Interviewer: A lysine juts from a helix of our target, a HEPN domain-containing protein, with a hydrophobic patch nearby. The binder is a nanobody.

The target sequence is MRRDPKAEGLRWLEQAEADRKGGQLLLEGGSYHLACFIAQQVAEKALKAFLYAQGEEIVTGHSVEALCRWAAEYDLEFEALRPEVAPLDGHYLPARYPNSVPDSIPARIYNRAIAVEALRMADRVLELVRRKLREDI

The starting binder is QWQLVESGGGLVQAGGSLRLSCTASGFASSRLHVGWYRQTAGNEREWVAFILSESLIFYADSVKGRFTISRDNAKNTVYLQMNSLKPEDTAVYYCAAIDVVEDDIAHWGQGTPVTVSS

Backbone model:
């Protein structure tokens, strides 16, 4: 191996943690649909962090539900988490908008409560992955 | 405690340009997520542009192609270049930022007024 799987996983987790702070900025600014989008990105990256830490070399996909199923092959706690955080997939925006989020998404139906809940789901994923990558035994 | 200072606002004719600056004191701007927001009298604050610390950028549809957000880490400054300005761009412009490591809440600047006359 040219690189340590755990170090790669921790690098992805650091990015997910940084993105979580972006979700906070967007929430405080009232950009609720963007906060929800970022919440999905946080969970996606955190799950990829776990999978890379297990030695996976190429982790693809954007579905939080699917990534939880994949992670559950290594640790069954992700199967328990899966139904609780799968709704984040409703907030995913395709990669074809890497530098912008279209306002045509119905931003007026997003509110603070929806954004807070999306960020809470992302925090549940972060908390589990944080524990698994930094677990004390 | 660190702070944000906006500058560069003013009066400009329609079709003109302004560059807003948001300078962070006490933190490296490379550790900040930064957003530009604007507010007109009697309305809620609206998002304009956002730049993540890893340089992923988002724009509101109303400003795409006219506004450009950028970061100069040597000056600890984020810029909003506003071109082809319209009277409806008249607002107080705020920057807000969050440190990706330590902050739990965002910091807000005091705002810089922009007036676009027809």
């Amino acid at each position: 191996m040219r690189r340590d799987p755990k170090a790669e996983g921790l690098r992805w987790l650091e990015q997910a943690e940084a993105d979580r702070k972006g979700g906070q900025l967007l929430l405080e600014g009232g950009s609720y649909h963007l906060a929800c989008f970022i919440a999905q990105q946080v969970a996606e990256k955190a799950l990829k962090a776990f999978l890379y830490a297990q030695g996976e070399e190429i982790v693809t996909g954007h579905s939080v539900e699917a990534l939880c199923r994949w992670a559950a092959e290594y640790d069954l706690e992700f199967e328990a988490l899966r139904p609780e955080v799968a709704p984040l997939d409703g907030h995913y925006l395709p990669a074809r908008y890497p530098n912008s989020v279209p306002d045509s998404i119905p931003a007026r139906i997003y509110n603070r409560a929806i954004a807070v809940e999306a960020l809470r789901m992302a925090d549940r994923v972060l908390e589990l992955v944080r524990r698994k990558l930094r677990e004390d035994i | 405690q660190w702070q944000l200072v906006e500058s560069g606002g003013g009066l400009v004719q329609a079709g003109g340009s302004l560059r807003l600056s948001c300078t962070a004191s006490g933190f490296a701007s490379s550790r900040l997520h930064v957003g530009w927001y604007r507010q007109t009298a009697g309305n809620e604050r609206e998002w304009v542009a956002f730049i993540l610390s890893e340089s992923l950028i988002f724009y509101a549809d109303s400003v795409k192609g006219r506004f450009t957000i950028s970061r100069d880490n040597a000056k600890n400054t984020v810029y909003l270049q506003m071109n082809s300005l319209k009277p409806e761009d008249t607002a107080v412009y705020y920057c807000a930022a969050i440190d990706v490591v330590e902050d739990d809440i965002a910091h807000w600047g005091q705002g810089t007024p922009v007036t676009v006359s027809s």

With each chain numbered sequentially, not by an antibody scheme, how do the two meet?

Designer: That lysine, Lys21, lies against the binder's His33 in CDR1 and Ile98 in CDR3, and pairs with its Asp104. In CDR2, Phe50 covers target Leu25 and Leu26, while Phe58 meets target Phe37. Every structure and every verdict on binding here comes from computation, not measurement. Each variant is compared with the template, the best design so far.

Interviewer: Do Glu54Asp, Leu56Arg and Asp99Ser together reduce the binder's predicted affinity?

Designer: No, predicted affinity increases, and this becomes the template. In CDR2, Leu56 only grazes target Pro98, whereas Arg56 forms a salt bridge with target Asp19, despite the target's positive Lys45 nearby. Position 54 gives up target Gln15 and puts its negative charge near Asp19. In CDR3, position 99 stays marginal while neighbouring backbone hydrogen bonds shift. The salt bridge is the likeliest benefit, though it isn't tested alone.

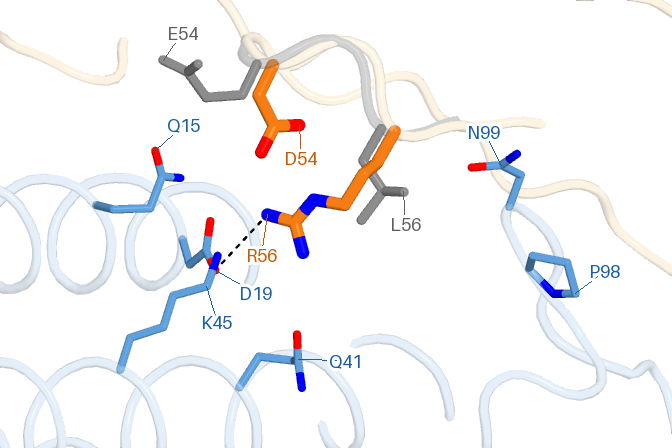
Leu56Arg and Glu54Asp, with old side chains gray, new ones orange, and target residues including Gln15, Asp19 and Lys45 blue. In every panel, a dashed line is a polar contact in that particular model; the text follows the consensus of the predictions, so the two can differ.

Interviewer: How do Phe50Met, Glu102Gln and Asp104Ser affect the bound state?

Designer: It is predicted to be destabilised. Met50 keeps target Leu25 and Leu26 but misses Leu34, which the ring reaches in the template. In CDR3, Ser104 loses the salt bridge to target Lys21, while Gln102 retains its backbone hydrogen bond there. Framework Trp108 also leaves target Gly29. Lost hydrophobic cover and lost charge pairing could both matter.

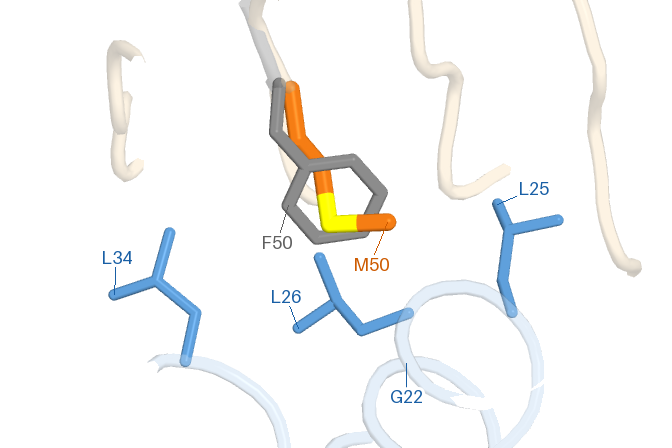
Phe50Met beside target Gly22, Leu25, Leu26 and Leu34.

Interviewer: Will Asp54Glu, Arg56Met and Ser99Asp let the binder engage more strongly?

Designer: No, less strongly, the prediction says. Positions 54 and 99 return to their starting residues and make little or no contact. Met56 brushes target Phe37 and Ile38 but has no charge to pair with Asp19. That supports the case for arginine without isolating it.

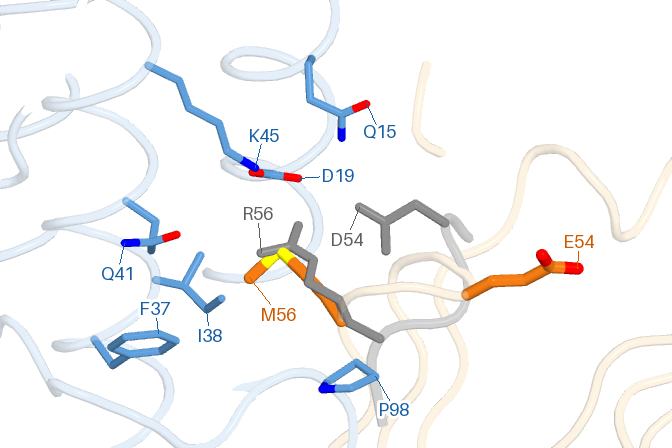
Arg56Met and Asp54Glu, with target Asp19, Phe37, Ile38 and Lys45.

Interviewer: Does Ala96Asp strengthen binding?

Designer: No, modelled binding gets much weaker. Ala96, at the base of CDR3, lightly touches target Leu25. Aspartate brings a negative charge to that hydrophobic spot, close to target Glu28, and the binder's Trp108 loses target Gly29. Repulsion and the cost of shielding a charge from water probably outweigh the polar contacts gained elsewhere.

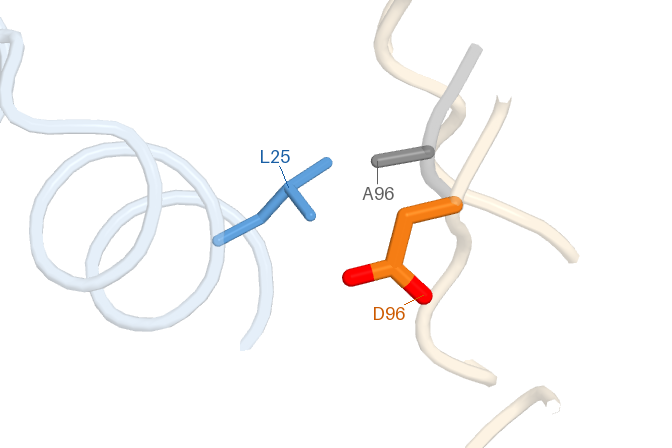
Ala96Asp next to target Leu25.

Interviewer: What affinity change is expected from Asp103Gln in the binder?

Designer: A decrease. Either side chain at this CDR3 position only skims target Lys21, although neighbouring Asp104 stops resting against that lysine. Removing a negative charge may weaken longer-range attraction to it, but the direct contacts explain little.

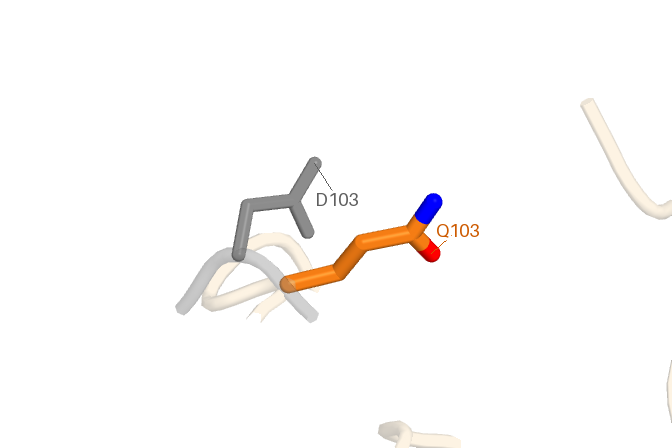
Binder Asp103Gln, with no target residue close enough to draw.

Interviewer: Does Asp103Tyr, at the same position, reduce affinity?

Designer: Yes, predicted affinity falls sharply. Tyrosine also hardly reaches target Lys21, and framework Lys64 even gains a salt bridge to the target's own Asp103. Both replacements remove an acid, which fits the electrostatic reading, but the contacts don't show why tyrosine costs so much.

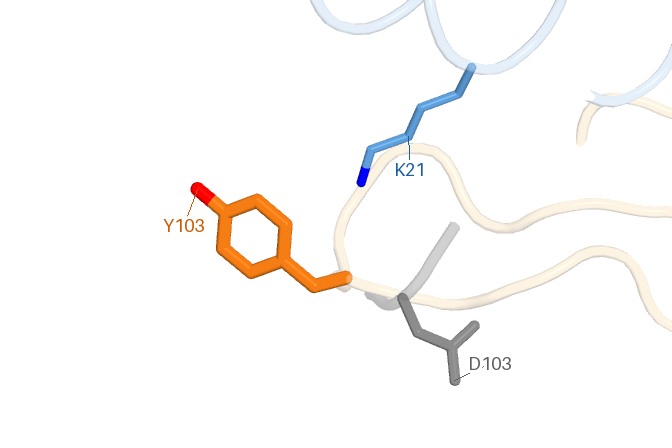
Binder Asp103Tyr near target Lys21.

Interviewer: How would you characterise the impact of Phe50Ser, Ile98Thr and Ser99Lys?

Designer: The modelled bound state is greatly destabilised, and the binder has no reliable placement. In the template, Phe50 and Ile98 both lean on target Leu25, and smaller polar residues would probably leave it poorly covered. Lys99 might also repel target Lys21. The blame can't be divided among them.

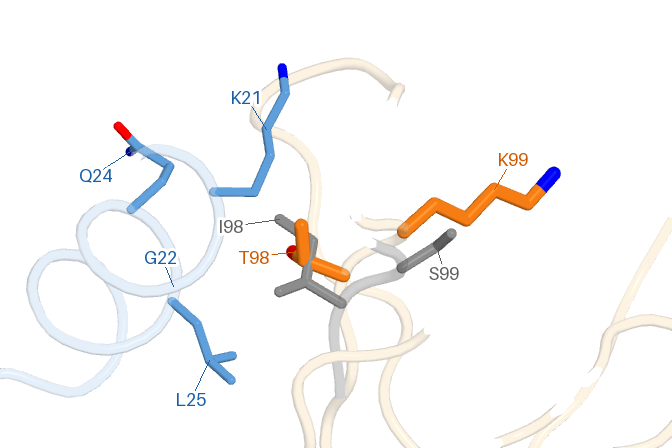
Ile98Thr and Ser99Lys, with target Lys21, Gln24 and Leu25.

Interviewer: With Ala97Leu, Ile98Val and Asp104Gln, will the binder hold the target more strongly?

Designer: No, far less strongly in the prediction, which yields no trustworthy arrangement. Judging from the template's CDR3, valine trims the side chain lying along target Lys21, Gln24 and Leu25, glutamine removes the charge paired with Lys21, and leucine adds bulk where alanine just reaches Leu25. Any of these could contribute.

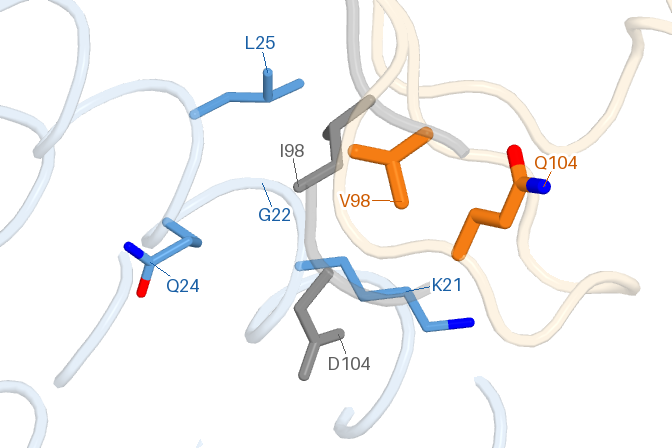
Ile98Val and Asp104Gln, with target Lys21, Gln24 and Leu25.

Interviewer: Do Ser53Thr, Val101Thr and Ile105Thr strengthen binding?

Designer: Yes, computed binding strengthens, and all three enter the template. In CDR3, Thr105 lightly meets target Glu28, where the previous template's isoleucine has no lasting contact, and the backbone of Ala106 regains a hydrogen bond to that glutamate. Thr101 loses a faint touch on target Lys21, and position 53 in CDR2 stays clear of the target. A more polar edge may suit Glu28, but no single change can claim the gain.

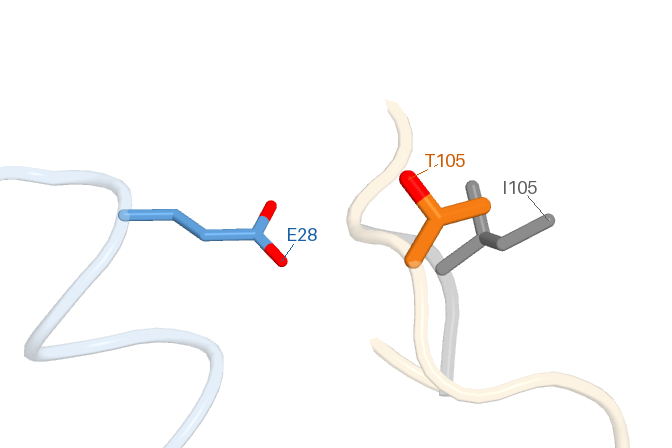
Ile105Thr beside target Glu28.

Interviewer: What is the expected affinity change for the Ser29Ile variant?

Designer: A decrease. Neither residue at this CDR1 position makes a stable contact with the target, so the contacts offer no explanation. An effect on the loop's shape is only a guess.

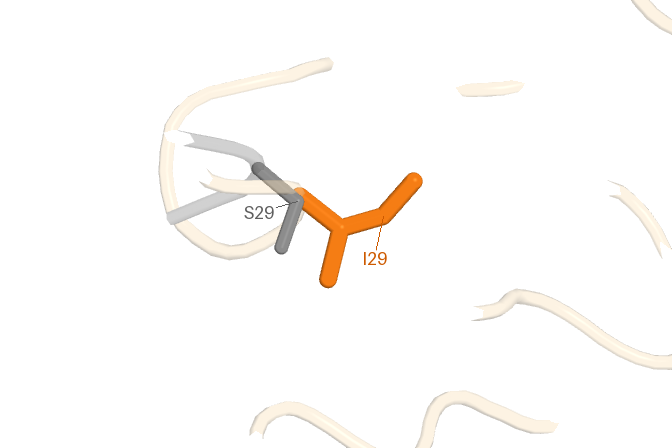
Ser29Ile, with no target residue near enough to show.

Interviewer: Do Arg56Asn, Phe58Val and Ala96Ile lower affinity?

Designer: Yes, predicted affinity drops steeply, and how the binder sits becomes uncertain. Asparagine cannot reproduce the salt bridge to target Asp19, valine lacks the ring that covers target Leu34 and Phe37, and isoleucine may crowd the space by target Leu25. These are inferences from the template.

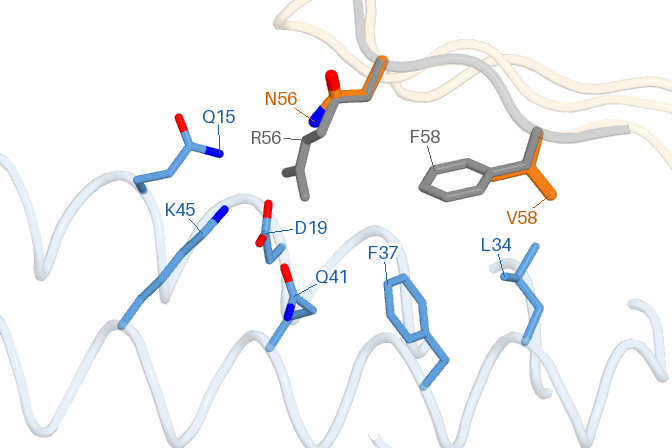
Phe58Val and Arg56Asn laid onto the template's pose, with target Asp19, Leu34, Phe37 and Lys45.

Interviewer: What does Ile98Leu do to the bound state?

Designer: It is predicted to be strongly destabilised. Leucine still meets target Lys21, Gln24 and Leu25, but contacts shift elsewhere. The binder's Ala106 loses its hydrogen bond to target Glu28, its Trp108 leaves target Gly29, and its Tyr37 gains a hydrogen bond to the backbone of Leu25. I infer that isoleucine's shape, branched close to the backbone, helps seat CDR3 and the framework in a way its isomer cannot.

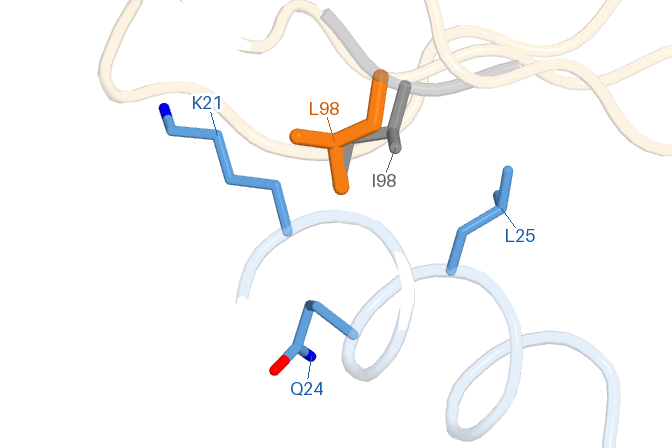
Ile98Leu against target Lys21, Gln24 and Leu25.

Interviewer: Will Phe58Trp let the binder engage the target more strongly?

Designer: No, it is expected to bind about as strongly, so the template keeps phenylalanine. Both rings rest on target Leu34 and Phe37. This part of CDR2 appears to have room for a larger aromatic without profiting from it.

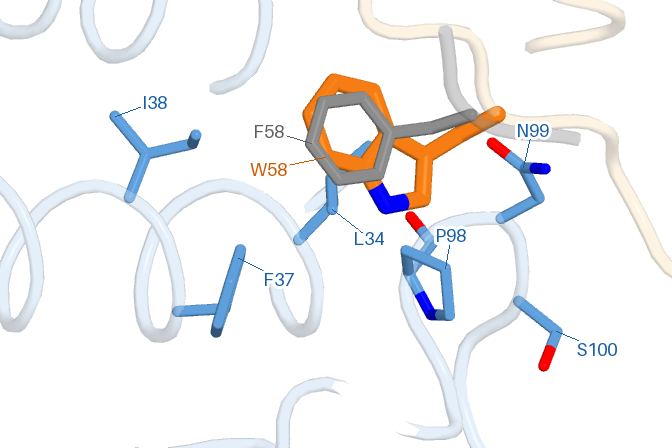
Phe58Trp, with target Leu34, Phe37 and Ile38.

Interviewer: Is binding strengthened by His33Asn, Val34Trp and Ile98Gln?

Designer: No, predicted binding gets far weaker, with no dependable model of the complex. In the template, His33 hydrogen-bonds to the backbone of target Ala18 and lies over Lys21 and Gly22, a fit asparagine may not match. Tryptophan adds considerable bulk next door in CDR1, and glutamine puts a polar group by target Leu25. Their effects can't be separated.

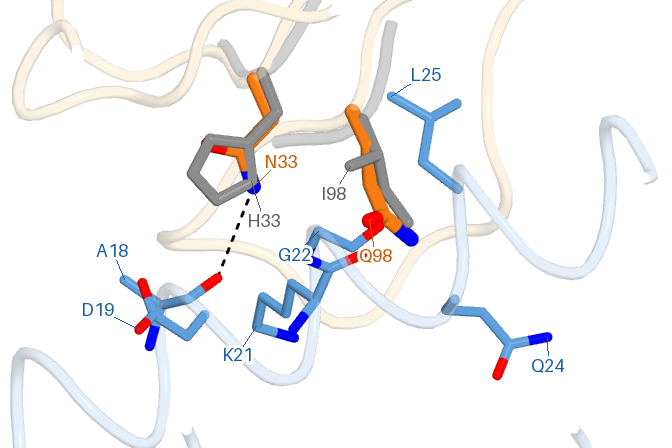
His33Asn and Ile98Gln, with target Ala18, Lys21, Gly22 and Leu25.

Interviewer: How is affinity expected to move with Asp54His, Arg56Asp and Asp103Tyr?

Designer: A large decrease is expected. His54 gains packing and a hydrogen bond with target Gln15, but Asp56 loses the bridge to target Asp19 and now shares its charge. Tyr103 makes no lasting contact. That change is already very costly alone on the earlier template, so the charge reversal can't take all the blame.

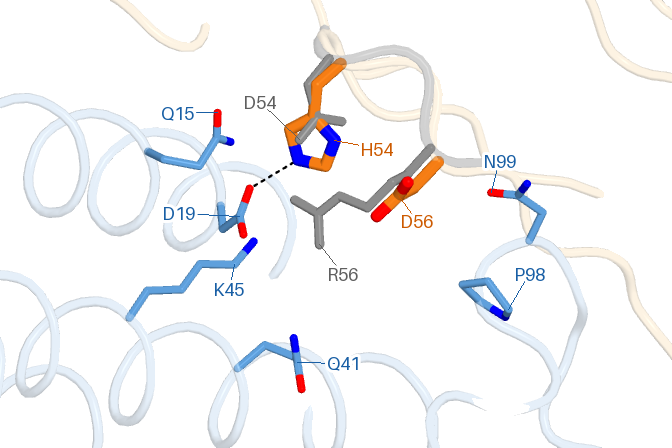
Arg56Asp and Asp54His, with target Gln15, Asp19 and Lys45.

Interviewer: After Leu52Phe, does the binder attach better than before?

Designer: Yes, it is predicted to attach better, and the change is kept. Leu52 in CDR2 scarcely reaches target Asp19, whereas phenylalanine settles against target Ile38. The larger ring finds a hydrophobic partner, which apparently outweighs the loss of Phe50's contact with target Gly22 and Ala106's hydrogen bond to target Glu28.

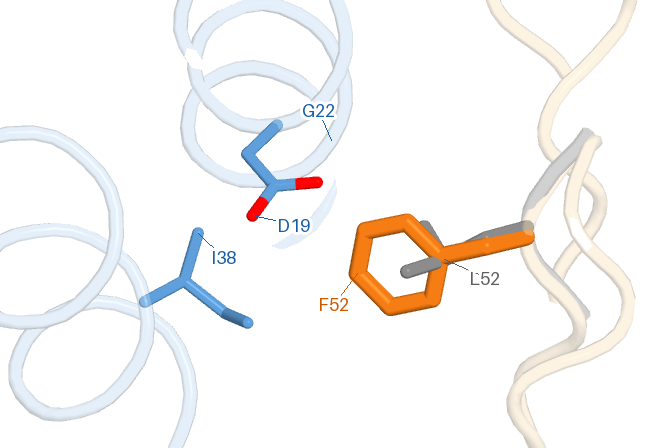
Leu52Phe, with target Asp19, Gly22 and Ile38.

Interviewer: Which design comes out best overall?

Designer: The one carrying Leu52Phe, Ser53Thr, Glu54Asp, Leu56Arg, Asp99Ser, Val101Thr and Ile105Thr. Its predicted binding is far better than the starting binder's, and its interface is modelled with confidence.

Its sequence is QWQLVESGGGLVQAGGSLRLSCTASGFASSRLHVGWYRQTAGNEREWVAFIFTDSRIFYADSVKGRFTISRDNAKNTVYLQMNSLKPEDTAVYYCAAISVTEDDTAHWGQGTPVTVSS

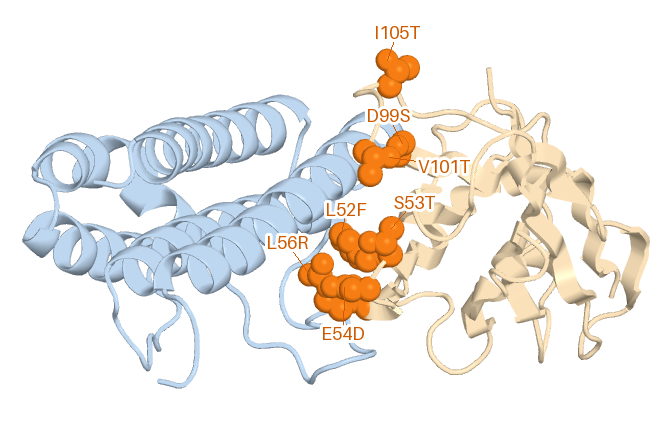
The whole final complex, target pale blue and binder pale orange, with side chains that differ from the start as orange spheres.

Interviewer: So what does this target want from a binder?

Designer: The predictions favor aromatic cover from CDR2 over the target's hydrophobic helical surface: Phe50 on Leu25 and Leu26, Phe52 on Ile38, and phenylalanine or tryptophan at 58 on Leu34 and Phe37. Beside those rings, they favor a long, positive side chain at 56, with arginine reaching target Asp19.

They also favor a precise fit around target Lys21 and Leu25, with isoleucine at binder position 98 and a small alanine at 96. His33 holds the backbone of target Ala18, while framework Tyr37 and Trp108 cover target Gly29 and Trp47 meets target Ser31 and Leu34. Aspartate is preferred at binder position 103 despite its scant contact, and the threonines at 53, 101 and 105 help as a group.

They argue against an acid at 96 near target Glu28, isoleucine at 29, and combinations that strip away the CDR2 rings or Arg56. Conservative changes deserve caution too, since at 98 even leucine, touching the same target residues, is predicted to weaken binding greatly.